Side-chain swaps in a nanobody against RimP

The target is ribosome maturation factor RimP from Bacteroidota.

Target sequence: MNSKKEIVSLIHDEFGKEEFLVSKANYNLIEVESDLWEFTIYFETKDSLSRVSELEEAISEPNPHFEATALLDKSSLNLNEGAVIEQVESWDENREENLSNVYYFEHASLENLKVEILKSDTEFIEALISGRTLINGSNGNKPDATVKTTPITFKKDKNLERSVM

Starting nanobody, numbered sequentially along its chain: QVQLVESGGGMVQPGGSLRLSCAASGFAVRYHYMSWVRRAPGKGPEWVSSITKKFGHELYADSVKGRFTISRDNAKNTLYLQMNSLKPEDTALYYCAKDTGEKDGVKIDWGQGTQVTVSS

This is the structural model for those sequences.
Amino acid sequence: MNSKKEIVSLIHDEFGKEEFLVSKANYNLIEVESDLWEFTIYFETKDSLSRVSELEEAISEPNPHFEATALLDKSSLNLNEGAVIEQVESWDENREENLSNVYYFEHASLENLKVEILKSDTEFIEALISGRTLINGSNGNKPDATVKTTPITFKKDKNLERSVM
Amino acid sequence: QVQLVESGGGMVQPGGSLRLSCAASGFAVRYHYMSWVRRAPGKGPEWVSSITKKFGHELYADSVKGRFTISRDNAKNTLYLQMNSLKPEDTALYYCAKDTGEKDGVKIDWGQGTQVTVSS
């Protein structure tokens, strides 16, 4: 019986694909005001399975990590099996910040966030994550790479709490 | 106005310890992705450690794992880097960094840096 590896792929529009082994993954769901919830996922990587030579660094080879938030209301608040959560635009005008980011060499927004819930219980969700981000910058500030994962198990983070605004 | 002021650098022998501080103003460190980056003589910038904005997860470069600890103190609005078991390879100018969100990108705010020198 083979163990299932948790992998995130960075698929560059102009280069090959980079793959990384996921080492830690958490989620939380917090009501920040009446009928407004923040669903946040976090995952980090520990090893590269492949890299592209166009992004090599002589001193260090960073491993990417991700922190992404979708804003939900009653009609979209669903973390059950089969749910699909989306956040098309990362920029939030009220907070003057990006809700979702990829950290790889530098940080950039994660656009068109999609979270497909495959399994759900009280302490864990298993989900597929996808979106678009900017890594190389060869096309200005427009996204130039796709983020895609295998199924990842996210443990609920009970130590994180946000006050209602 | 975002400002970041690093301190706590100095000269120390191999195996010694230092604690770097980054005093922040113009924003609350608790709610932002914060990093330590270092630049050794004749080398480009090297990421050292980060603390994530929502979960407060601590991330470390392999070269410092187990020896360095990032933390923040919300009451003092200050980011820290505790550096133990220092090696000559850790000699560098250490910078505190904060991302500044923009609609179509990211802008990084940097401090002036604090020098760490590890030698006999």

Every structure and binding effect described here is predicted by computation, not measured.

1. What does R30K/H57F, in CDR1 and CDR2, do to the starting binder? Result: The pair is predicted to stabilize the complex greatly and becomes the baseline. Binder H57 hydrogen-bonds to target N26 and rests against Y42, whereas F57 gives up the bond and packs against target K24, N26, Y42 and D157. Binder R30 only grazes target E161, and K30 has no lasting contact. Elsewhere, binder T52 and L59 lose their packing against target Y42 and E44, respectively. The broader fit of the nonpolar ring is the likelier source of the gain, though neither swap is tested alone.

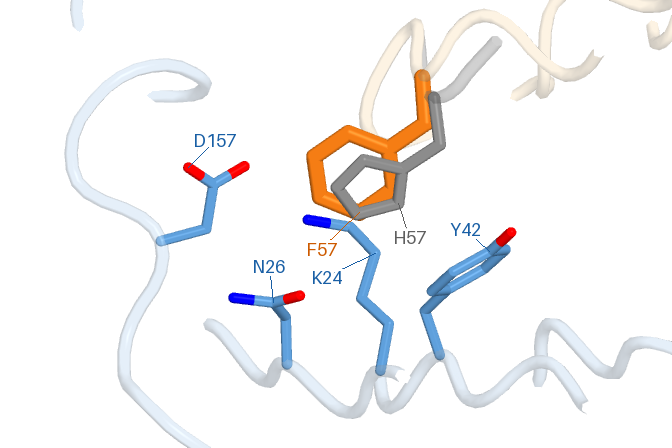
H57F with target K24, N26, Y42 and D157, showing the old side chain in gray, the new one in orange and target residues in blue. The close-ups each come from a single predicted structure, whose polar contacts are dashed; the discussion ignores those that don't recur across predictions.

2. How does Y33F/F57N, in CDR1 and CDR2, compare with the baseline? Result: The predicted effect is strongly negative, and neither swap is kept. In the baseline, binder Y33 hydrogen-bonds to target H65 and lies against H65, Y103 and H107. Phenylalanine lacks the hydroxyl for such a bond, while asparagine at binder position 57 removes the ring that meets target Y42. Either loss could matter, but the variant cannot be placed reliably on the target, so its contacts are unknown.

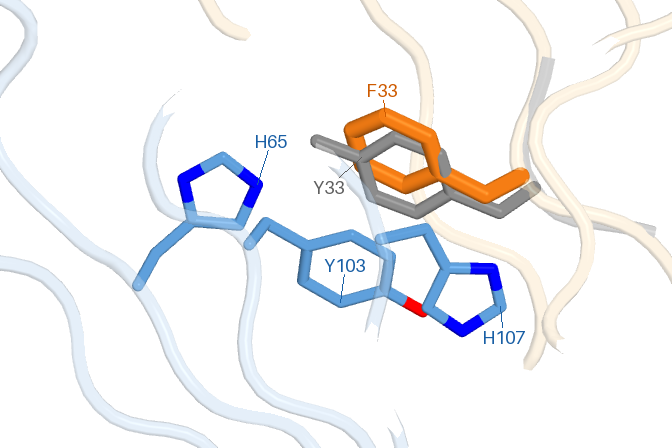
Y33F beside target H65, Y103 and H107.

3. What follows from L59M alone, in CDR2? Result: This swap is predicted to destabilize the complex severely, so L59 stays. The leucine sits against target H65, and the methionine design has no trustworthy docked structure. Since both side chains are hydrophobic, the site may prefer leucine's compact, branched shape to a longer, more flexible chain.

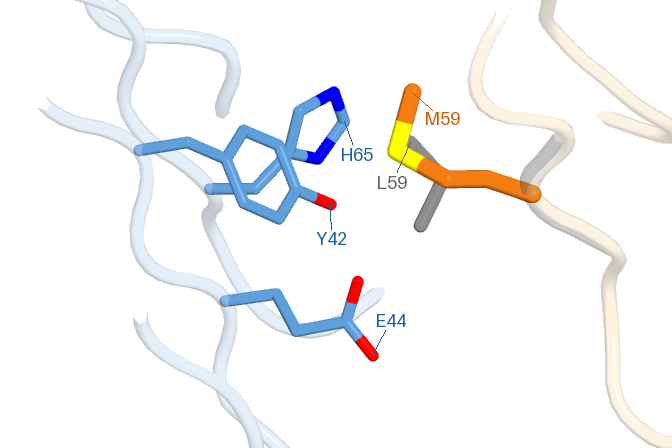
L59M, laid onto the baseline pose, with target Y42, E44 and H65.

4. How does the CDR2 pair K53R/F57H fare? Result: A large negative effect is predicted, and the baseline stands. Binder K53 forms a salt bridge with target E97, a hydrogen bond to the backbone of N98 and a backbone hydrogen bond with E67. Arginine keeps the charge, but its broad tip may fit this arrangement less well, and F57H undoes a swap from design 1. The variant's position on the target is uncertain, and the two effects cannot be separated.

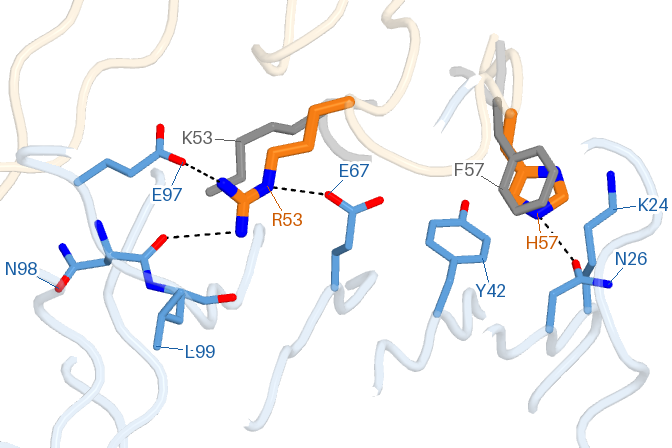
K53R/F57H among target residues including N26, Y42, E67, E97 and N98.

5. What happens with F57H/K103R, in CDR2 and CDR3? Result: The design is predicted to destabilize the complex substantially and is set aside. Binder H57 regains the hydrogen bond to target N26 and still touches K24 and Y42, but lacks the phenylalanine's packing against N26 and D157. Binder R103 keeps the lysine's contact with target W91 and salt bridge to E93, and adds a bridge to E89. Binder V106 loses contact with target A108. Together with design 1, this suggests that packing at position 57 is worth more than a hydrogen bond, although the arginine may carry its own cost.

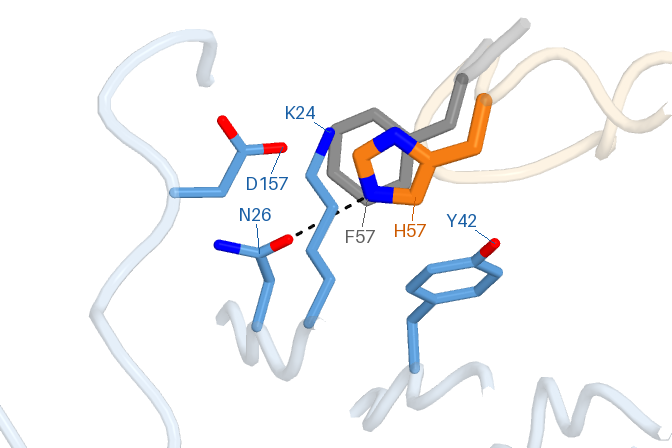
F57H next to target K24, N26, Y42 and D157.

6. What is the effect of Y33V/G101Y, in CDR1 and CDR3? Result: The prediction is sharply negative, leaving the baseline unchanged. Valine has neither the hydroxyl nor the ring that binder Y33 presents to target H65, Y103 and H107. Binder G101 only brushes target W91 and N98, and a tyrosine there adds considerable bulk. Lost packing and crowding are both plausible, but there is no dependable model of this complex to distinguish them.

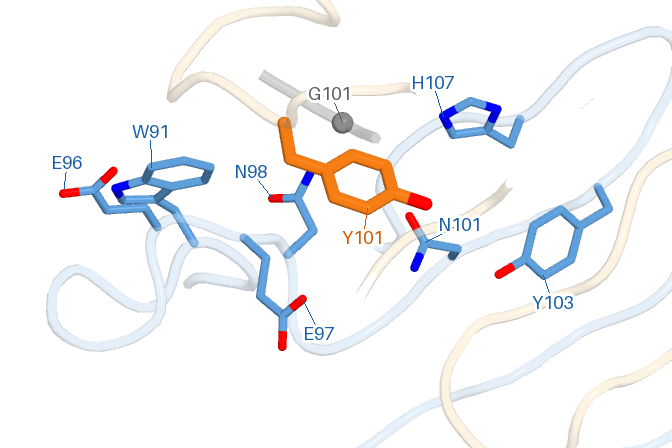
G101Y with nearby target residues including W91, E97, N98 and H107.

7. What does G101D do on its own in CDR3? Result: It is predicted to stabilize the complex greatly and joins the baseline. Where glycine makes almost no contact, binder D101 packs against target E97 and N98 and hydrogen-bonds to H107 and the backbone of N98. Binder T52 also regains its contact with target Y42. Three contacts disappear: binder Y33 with target H107, binder V106 with target A108, and the backbone hydrogen bond from binder E102 to target N98. A short carboxylate is a good hydrogen-bond acceptor, and its new bonds appear to outweigh both these losses and the nearby negative charge of target E97.

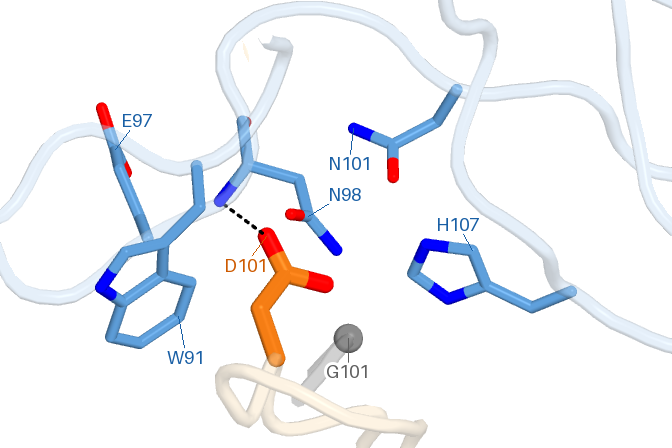
G101D with target W91, E97, N98, N101 and H107.

8. Where does Y31W/D101Y, in CDR1 and CDR3, stand against the baseline? Result: It is predicted to destabilize the complex heavily and is not carried forward. Binder Y31 has only glancing contact with target V164 and M165, whereas binder D101 makes the hydrogen bonds just described. Replacing the small acid with a large ring is therefore the more obvious suspect. With no reliable placement of the variant, however, a penalty from the tryptophan remains possible.

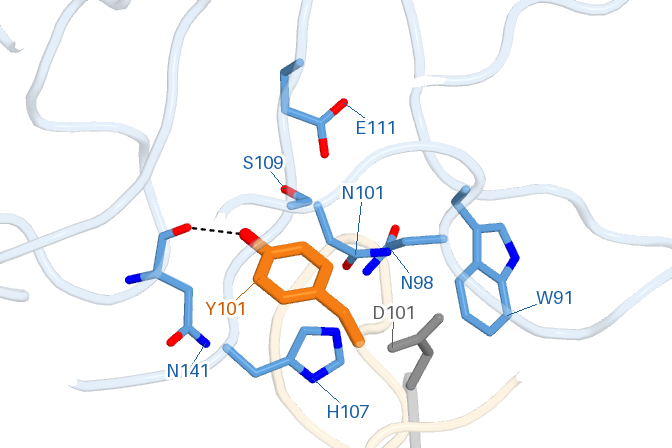
D101Y amid target residues including W91, N98, N101 and H107.

9. What comes of Y31K/G56E/D104G, one swap in each CDR? Result: The predicted effect is positive, and all three swaps enter the baseline. Binder D104 scarcely reaches target N141, while G104 makes a backbone hydrogen bond with target S109. Binder K31 has no steady partner, nor does position 56 before or after the swap. Binder D101 shifts a hydrogen bond from target H107 to target N101, binder Y33 and E102 recover the contacts lost in design 7, and binder K103 loses its salt bridge to target E93. Glycine's flexibility may let CDR3 settle differently, but the gain can be assigned only to the trio.

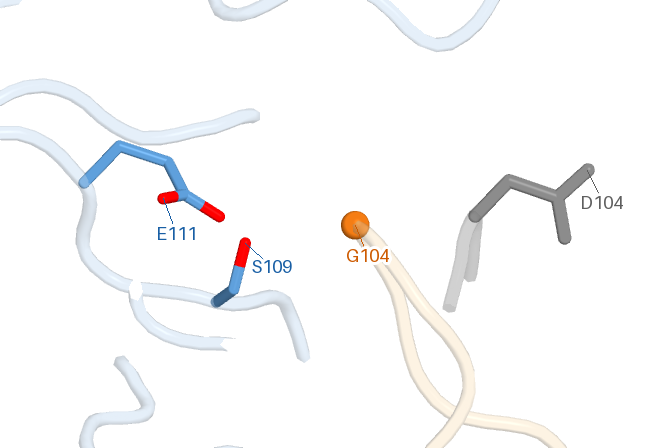
D104G near target S109 and E111, with the previous binder laid onto the new pose.

10. How does the complex respond to Y33V/D101S, in CDR1 and CDR3? Result: Strong destabilization is predicted, so both swaps are dropped. Valine again removes the binder's ring from target H65, Y103 and H107. Serine can hydrogen-bond, but it is shorter than aspartate and may not span target N98 and N101. These are inferences from the baseline, because the variant's binding geometry is unresolved.

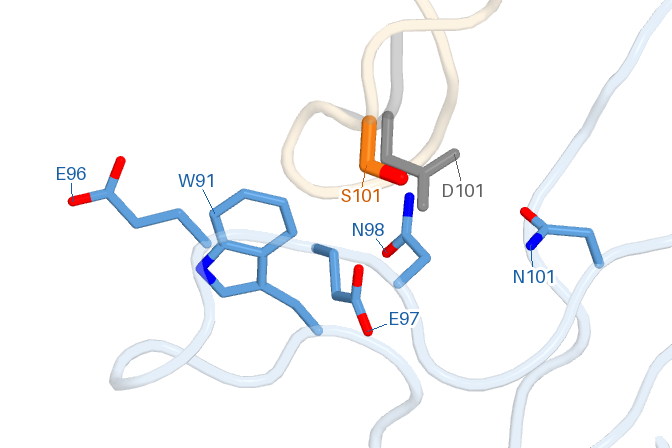
D101S alongside target W91, E96, E97, N98 and N101.

11. What does the single CDR3 swap K103F bring? Result: Its predicted effect is large and negative, and K103 is retained. In this baseline, the lysine lies against target W91 and forms a salt bridge with E89. Phenylalanine keeps the W91 contact but cannot pair with the acid. Farther away, binder K53 loses its hydrogen bonds to target E67 and N98, and binder K54 comes off target T40. New hydrogen bonds from binder K54 to target T69 and from binder D101 to target H107 do not appear to compensate. The site seems to need charge as well as packing.

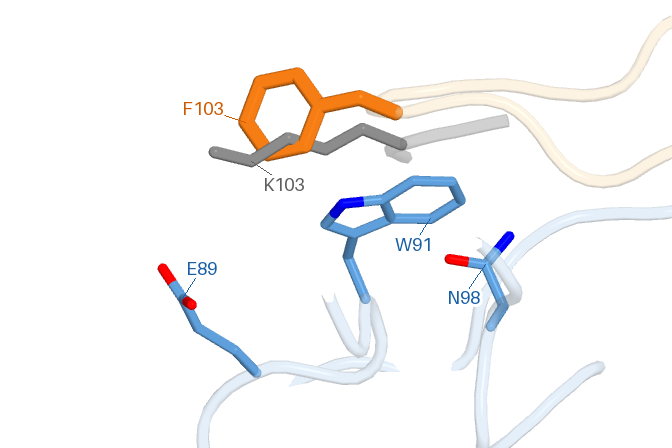
K103F with target E89, W91 and N98.

12. What is predicted for F55T/D101R, in CDR2 and CDR3? Result: The effect is strongly negative, and the baseline holds. Binder F55 nestles among target Y27, N28, T40, I41, Y42, E67, D157 and L160, a space that threonine is probably too small to fill. Arginine at binder position 101 might complement target E97, but it replaces a short hydrogen-bond acceptor with a long donor. No convincing arrangement emerges for the variant, so each swap's share is unknown.

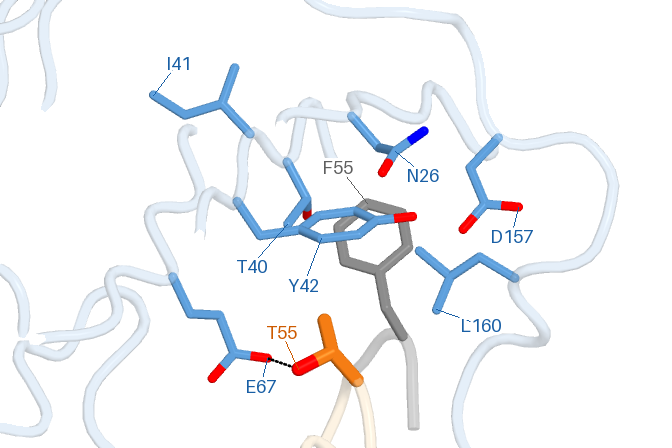
F55T surrounded by target N26, T40, I41, Y42, E67, D157 and L160.

13. How does F55R/L59N, within CDR2, compare? Result: The pair is predicted to destabilize the complex greatly and is discarded. Arginine puts a charge where the nonpolar ring of binder F55 sits, and asparagine puts a polar amide where binder L59 meets target E44 and H65. Both changes plausibly weaken hydrophobic packing, though the modelled complex is too uncertain to show the new contacts.

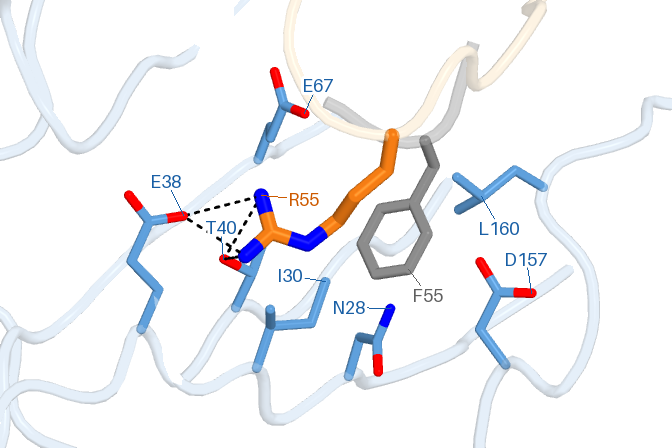
F55R with target residues including E38, T40, E67, D157 and L160.

14. What happens when Y33E, in CDR1, is the only swap? Result: A large destabilizing effect is predicted, so Y33 remains. Binder E33 touches and hydrogen-bonds to target Y103 but loses the tyrosine's contacts with H65 and H107. The nanobody shifts, bringing its framework residue E46 against target I59 and S60. Binder K53 loses its hydrogen bonds to target E67 and N98, while binder K54 trades packing against target T40 for a hydrogen bond to T69. The tyrosine thus appears to help hold the whole binder in position.

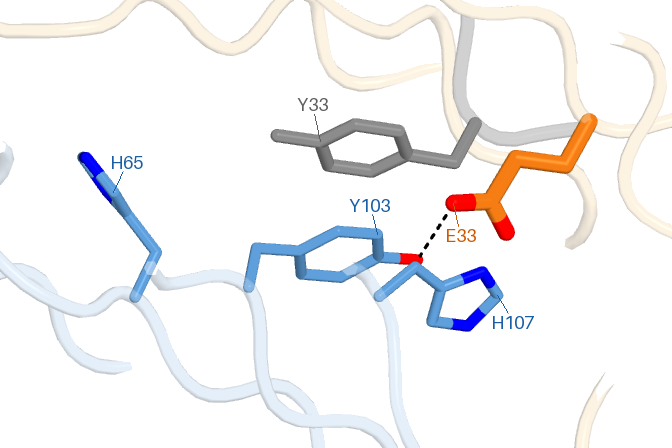
Y33E beside target H65, Y103 and H107.

15. What is the outcome of T52H/D101H/K103L, across CDR2 and CDR3? Result: The predicted effect is heavily negative, and none of the swaps is adopted. Binder T52 hydrogen-bonds to target E67, and binder D101 to target N98 and N101, so bulkier histidines could disturb either site. Leucine at binder position 103, like phenylalanine, cannot form the salt bridge to target E89. Without a credible docked model, the cause cannot be narrowed further.

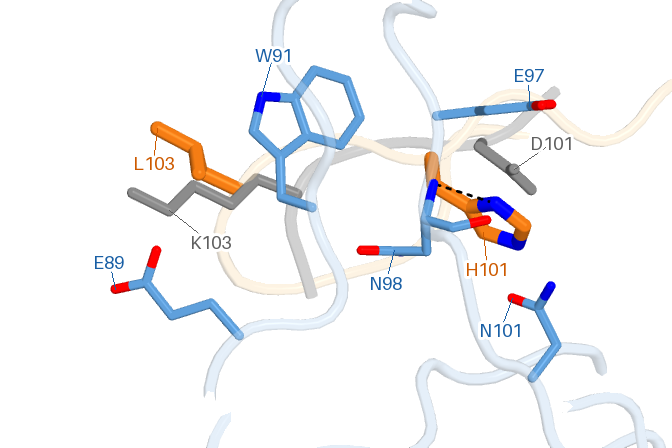
D101H/K103L with target E89, W91, E97, N98 and N101.

16. How does K54H/F57H/K103R, in CDR2 and CDR3, fare? Result: It is predicted to destabilize the complex, and the baseline is kept. Binder H54 preserves the lysine's packing against target T40 and E67 and its backbone hydrogen bond, but loses the salt bridge to target E38, along with the like-charge approach to R95. Binder H57 again exchanges some packing for a hydrogen bond to target N26, and binder F55 moves one contact from target E67 to N26. Binder R103 keeps its contacts with target E89 and W91 and adds a salt bridge to E93. The penalty is milder than in design 5, but the baselines differ, so this does not show that K54H helps.

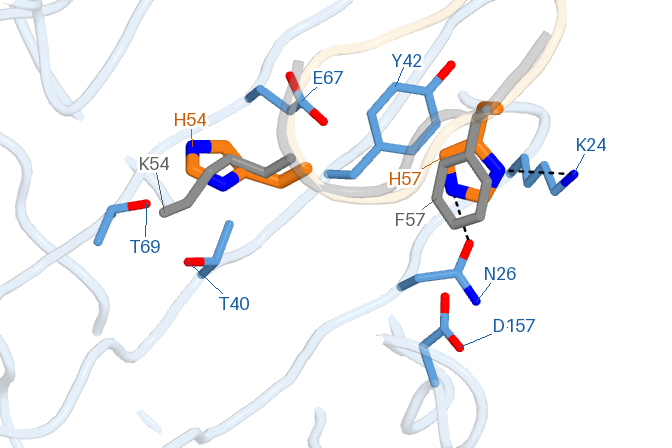
K54H/F57H among target K24, N26, T40, Y42, E67, T69 and D157.

The best design overall is design 9, which carries R30K/Y31K/G56E/H57F/G101D/D104G. Its interface is modelled with confidence, and its complex is predicted to be far more stable than that of the starting nanobody.

Final sequence: QVQLVESGGGMVQPGGSLRLSCAASGFAVKKHYMSWVRRAPGKGPEWVSSITKKFEFELYADSVKGRFTISRDNAKNTLYLQMNSLKPEDTALYYCAKDTDEKGGVKIDWGQGTQVTVSS

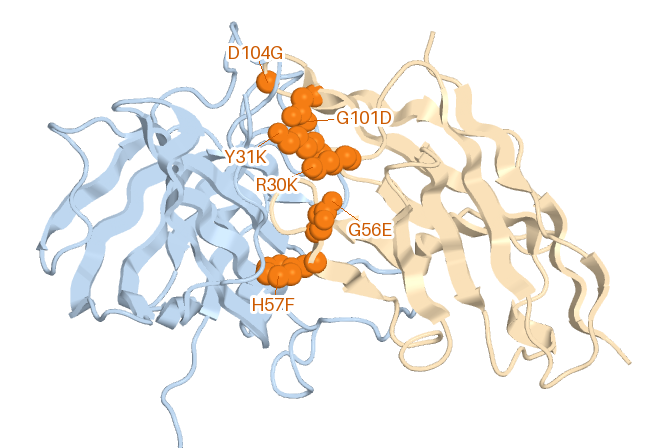
The whole final complex, with the target in pale blue, the binder in pale orange and side chains that differ from the start as orange spheres.

Against RimP, the predictions favor a binder whose CDR2 lays nonpolar side chains on the target's strands: F55 and F57 around target Y42, and a branched L59 against target H65. In CDR1, they favor Y33, which offers both a ring and a hydroxyl to the patch formed by target H65, Y103 and H107. In CDR3, they favor a short acceptor, D101, beside target N98 and N101, and a positive K103 that reaches target E89 while lying against W91. The best design also pairs binder K53 and K54 with target E97 and E38, and places binder G104 beside target S109, although these positions are changed only in combination.

The clearest swaps to avoid are L59M, K103F and Y33E, each predicted to be very costly alone. Combinations that replace either CDR2 phenylalanine with a polar residue, or exchange D101 for serine or a bulky side chain, are also disfavored. An extra hydrogen bond or salt bridge does not by itself improve the prediction when existing packing is lost along the way.